The starting design was a nanobody modelled against thymidylate kinase, with its framework face laid over a target helix and its long third loop reaching into a neighbouring cleft.

Target sequence: MITGRRYAALDGHDGCGKSTLAQAVAERVGAQVLKPYPDSLGDHIAWLWGGERFAEADALARSSIERVLEKSDPARPVLFDRCWSTMFTVLPESYWQAWYPLCPTVLCHADTKVVMDRLAERGEDPGDFEEHEYYQRLYRSHAALSPDTLLLDTSERPFEACVTDIVEFLSW

Starting nanobody: QLQLVESGGGLVQAGGSLRLSCTASGSGYSMGWFRQGPGKEREFVAVIFLYSGSTYYVDSVKGRFTISRDNAKNTLYLQMNSLKSEDTAVYYCAARNSSRMFRFYWGKGTRVTVSS

Residues are numbered sequentially along each chain, without an antibody numbering scheme. Binder residues F34, F44, V47, F49, A94 and F104 gathered around target W47, while binder S30 and R96 made polar contacts with target D43. In the long loop, F102 lay against a largely nonpolar patch, and R100 and R103 paired with acidic target residues. Every structure here, and every gain, loss or lack of change in binding, was computed rather than measured. Each design was compared with its parent, the best design up to that point.

## Design 1: M31->L

M31->L was predicted to weaken binding. The methionine had only grazed target W47, yet with leucine the nanobody could not be placed reliably. So slight a contact does not explain the loss.

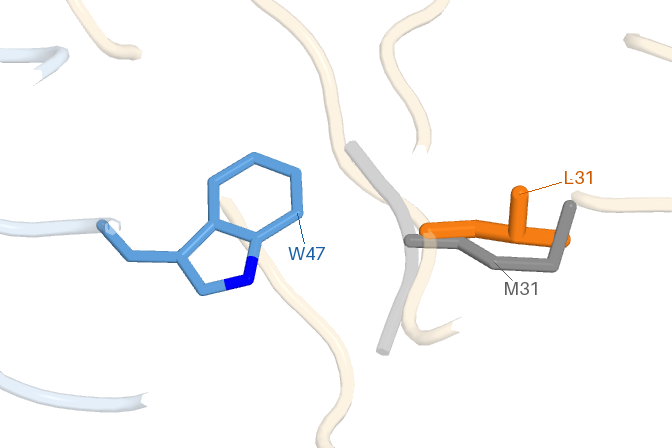
M31->L beside target W47, with the old side chain in gray, the new one in orange and the target in blue. Each close-up shows one of several predicted models, with close polar atoms joined by dashes; the description keeps to bonds found in a majority of the models.

## Design 2: G32->F

The G32->F design was predicted to bind more weakly than the parent. Glycine lay just within reach of target W47, and phenylalanine left the binding mode uncertain. There was probably too little room for a ring.

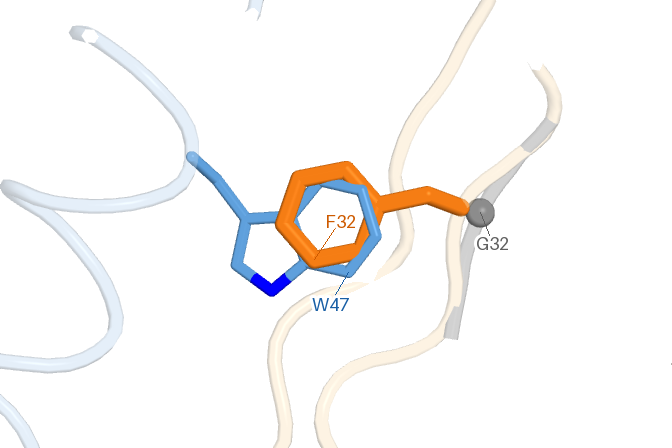
G32->F laid onto the parent's pose, with target W47.

## Design 3: F104->Y

With F104->Y, predicted binding weakened. Phenylalanine had rested against target W47 and W49, whereas the tyrosine variant had no dependable pose. The added hydroxyl may have been a poor match for this aromatic site.

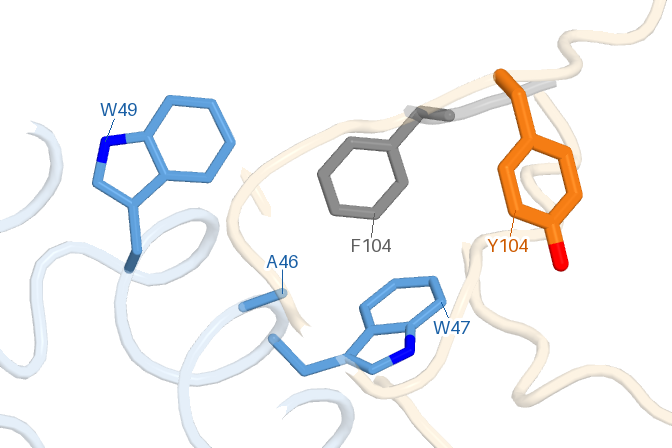
F104->Y superimposed on the parent's pose, with target A46, W47 and W49.

## Design 4: Y51->D

The Y51->D design was predicted to bind more tightly and became the parent. Tyrosine had made no consistent contact, and aspartate only brushed target S40. A small polar residue may have suited this edge of the interface better, but the contacts leave the gain largely unexplained.

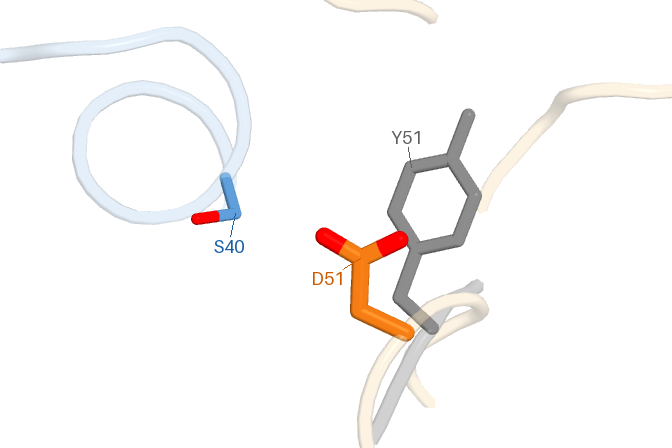
Y51->D beside target S40.

## Design 5: F49->V

F49->V gave a design expected to bind more weakly. The ring had covered target H44 and W47, and with valine no convincing complex emerged. A short, branched side chain probably could not span the two.

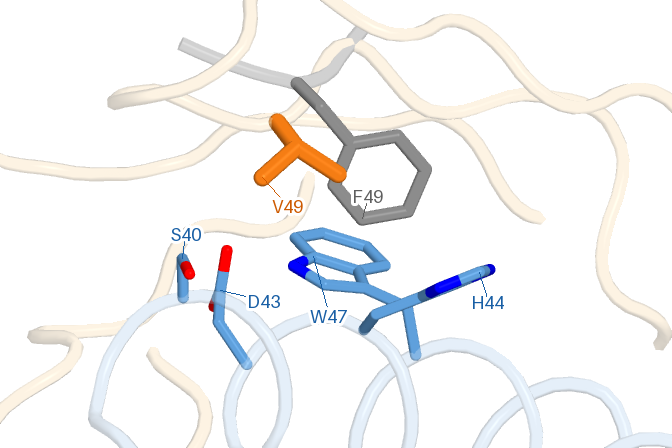
F49->V with target S40, D43, H44 and W47.

## Design 6: Y105->H

Y105->H left predicted binding about the same, so the parent was kept. Either ring made only a glancing contact with target D125. Among the changes elsewhere, binder S99 gained a hydrogen bond to target E124 while binder R103 lost its salt bridge to target D125, perhaps an even trade.

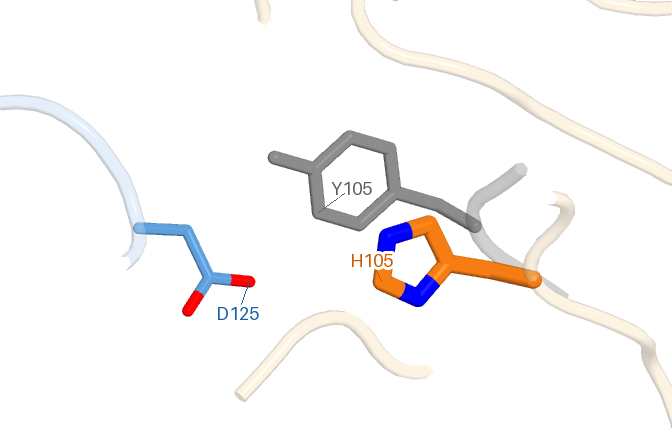
Y105->H beside target D125.

## Design 7: G32->R

The G32->R design was predicted to bind far more weakly. Replacing the glycine next to target W47 again left no reliable pose. Since both an aromatic and a charged residue fared badly, bulk was the likely common problem, and burying a charge may have compounded it.

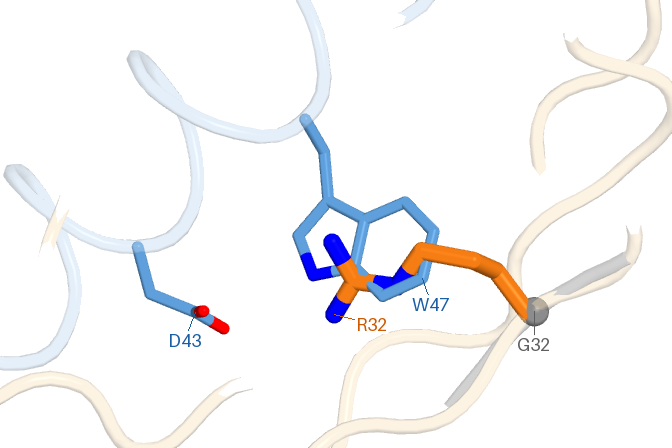
G32->R laid onto the parent's pose, with target D43 and W47.

## Design 8: F49->L

After F49->L, the nanobody was predicted to bind about as tightly as before, and the mutation was not carried forward. Leucine preserved the packing against target H44 and W47. Binder Y56 picked up a hydrogen bond to target H44, while binder F44 lost contact with target W47. Set beside valine, this suggested that nonpolar reach mattered more than aromaticity.

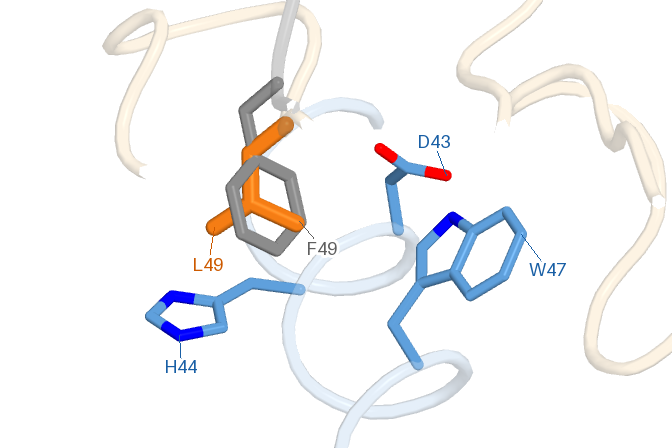
F49->L with target D43, H44 and W47.

## Design 9: F49->S

Weaker binding was predicted for F49->S. Serine made no lasting contact where the ring had met target H44 and W47. Binder S30 also lost its packing on target W47, and new contacts from binder F34 and S99 apparently did not compensate. This again pointed to a need for a sizeable hydrophobic side chain.

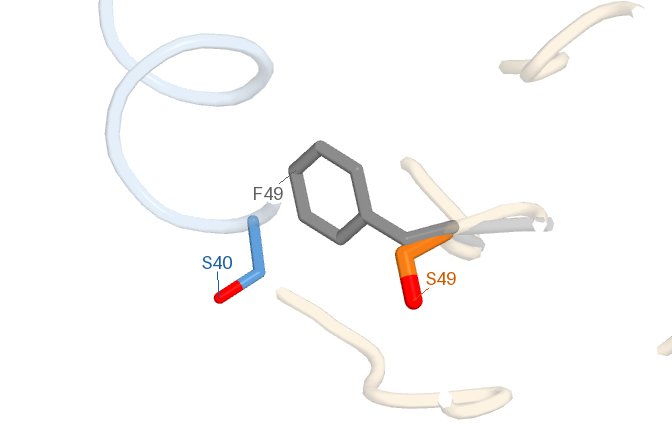
F49->S near target S40, with the old binder laid onto the new pose.

## Design 10: S98->P

S98->P was predicted to tighten binding and was carried forward. Serine had touched target D39, whereas proline lay against both D39 and D43. Binder R96 gave up its packing on target D43, but binder R100 gained a salt bridge to target E124. The proline ring may have both added contact surface and stiffened the loop in a useful shape.

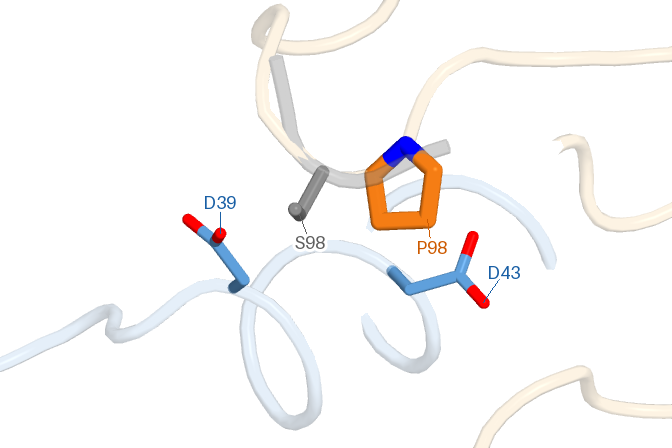
S98->P with target D39 and D43.

## Design 11: F104->I

The F104->I design was expected to bind far more weakly. In the parent, phenylalanine nestled among target A46, W47, W49 and G50. Isoleucine held none of these contacts, and binder Y105 also came away from target D125. Hydrophobicity alone seemed insufficient without the length and flatness of the ring.

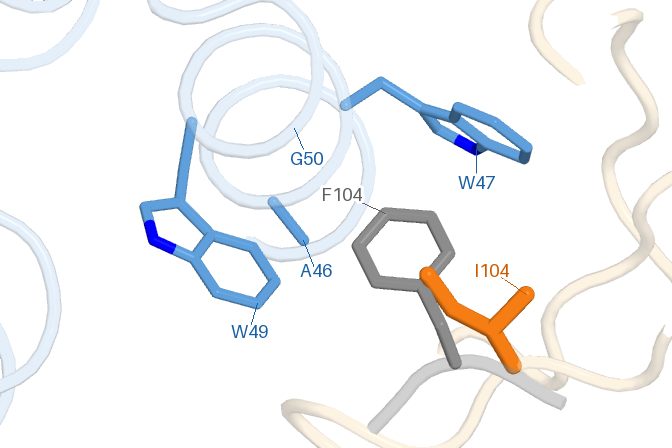
F104->I with target A46, W47, W49 and G50.

## Design 12: R100->K

Predicted binding was essentially unchanged by R100->K, and arginine stayed. Arginine had formed salt bridges with target D14 and E124, touched L119 and hydrogen-bonded to the backbone of D125. Lysine kept only the E124 bridge and packing against D14, and it approached the like-charged target R122. That these losses cost so little suggested that the exact arginine network was dispensable.

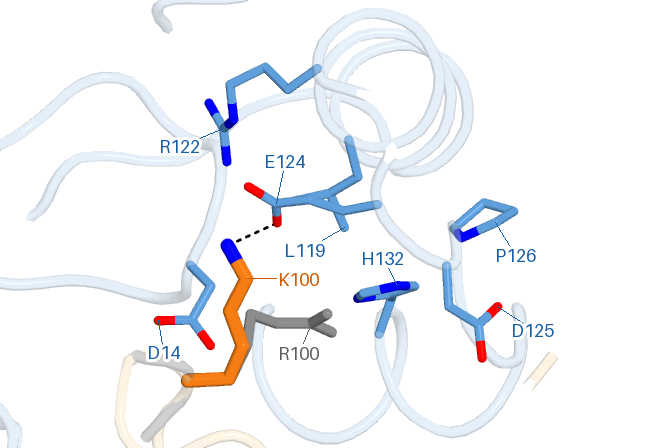
R100->K among target residues including D14, L119, R122, E124 and D125.

## Design 13: V47->W

With V47->W, the nanobody was predicted to bind much more weakly. The binder's valine had fitted against the target's W47, and the variant could not be docked with confidence. The large indole probably overfilled a closely packed site.

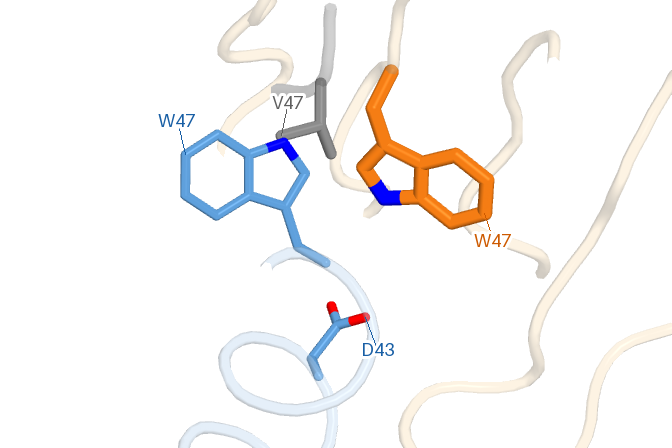
Binder V47->W with target D43 and W47.

## Design 14: F104->S

F104->S caused a large drop in predicted binding. No trustworthy pose remained once the ring that met target A46, W47, W49 and G50 was gone. Serine was presumably too small and polar to fill its place.

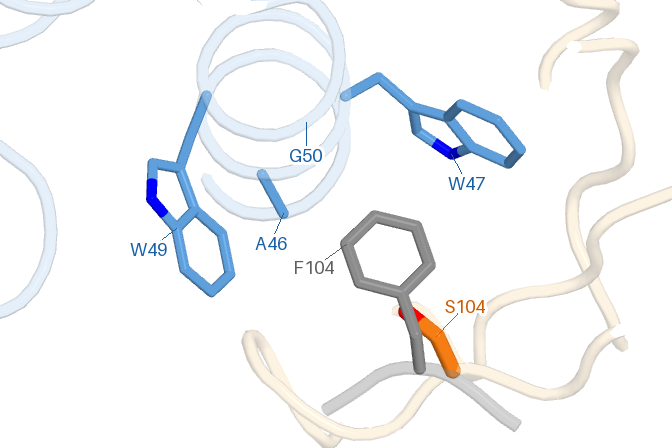
F104->S with target A46, W47, W49 and G50.

## Design 15: R103->T

The R103->T design was predicted to bind more tightly and replaced the parent. Arginine had leaned on target G127 and formed a salt bridge with E131, whereas threonine only skimmed target D14 and E131. However, the adjacent binder F102 gained packing and a backbone hydrogen bond with target Y135. The smaller residue may have let the loop settle, outweighing the lost ion pair.

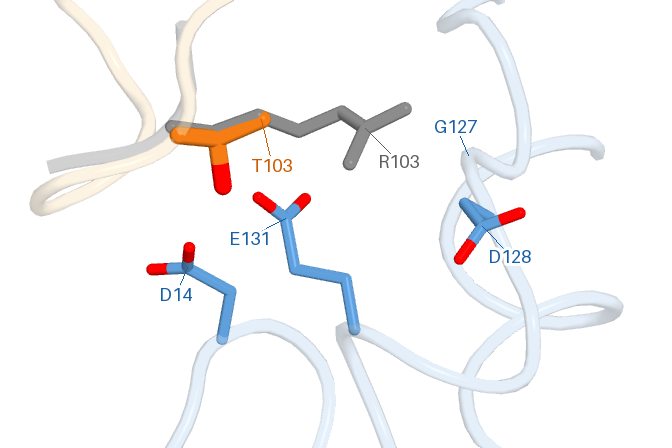
R103->T with target D14, G127, D128 and E131.

## Design 16: F104->Y

Made in the new parent, F104->Y was again predicted to weaken binding. Tyrosine stayed against target W47 and W49 and hydrogen-bonded to the backbone of A46, but no longer packed against G50. Binder F102 also lost its backbone hydrogen bond to target Y135. Accommodating the hydroxyl may have shifted the loop, costing more than the new bond returned.

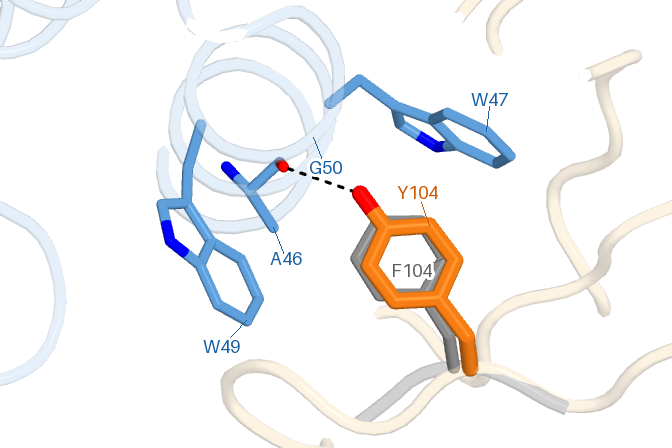
F104->Y with target A46, W47, W49 and G50.

## Design 17: V47->L

V47->L yielded a design predicted to bind more weakly. Leucine still touched target W47, but binder F44 and F49 both lost their packing on it, and F44 also left target G51. New hydrogen bonds from binder T103 and Y105 to target E131 and D125, respectively, did not make up the difference. Even one extra carbon seemed to crowd the neighbouring rings.

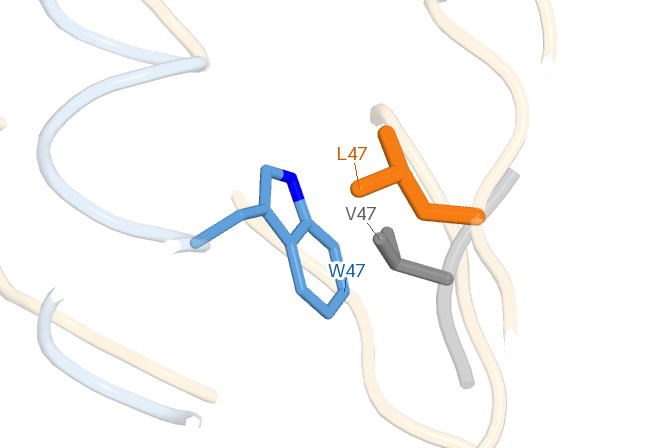
Binder V47->L beside target W47.

## The final design and what the target favored

The best design overall was design 15, which carried Y51->D/S98->P/R103->T. It was predicted to bind far more tightly than the start, and its interface was modelled with confidence.

Final nanobody: QLQLVESGGGLVQAGGSLRLSCTASGSGYSMGWFRQGPGKEREFVAVIFLDSGSTYYVDSVKGRFTISRDNAKNTLYLQMNSLKSEDTAVYYCAARNPSRMFTFYWGKGTRVTVSS

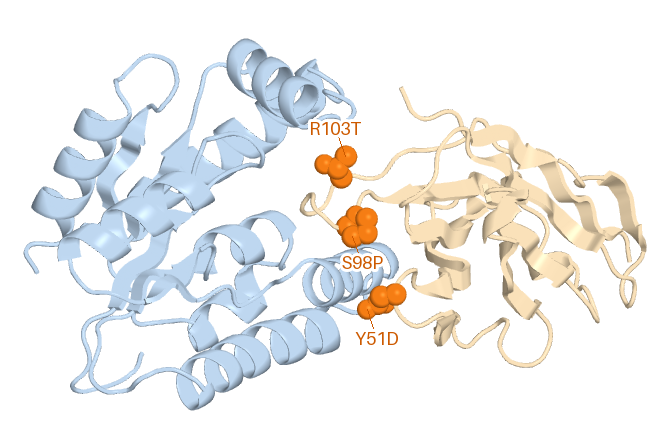
The final complex, with the target in pale blue, the binder in pale orange and the side chains from Y51->D/S98->P/R103->T as orange spheres.

The predictions favored a close-fitting hydrophobic cradle around target W47. On the binder, this meant phenylalanine at 104, phenylalanine or leucine at 49, a compact valine at 47 and glycine at 32, with methionine preferred to leucine at 31. Binder S30, F34, F44, A94, R96, M101 and F102 also carried the modelled interface, although none was varied.

Around that core, the predictions favored aspartate at binder position 51 near target S40, proline at 98 against target D39 and D43, and threonine over arginine at 103. Either arginine or lysine served at 100, facing target D14 and E124. They argued against adding bulk at binder positions 32 and 47, shortening 49 to valine or serine, and replacing F104, even with tyrosine. On this surface, an extra hydrogen bond or salt bridge appeared to be a poor bargain when it disturbed the fit of neighbouring residues.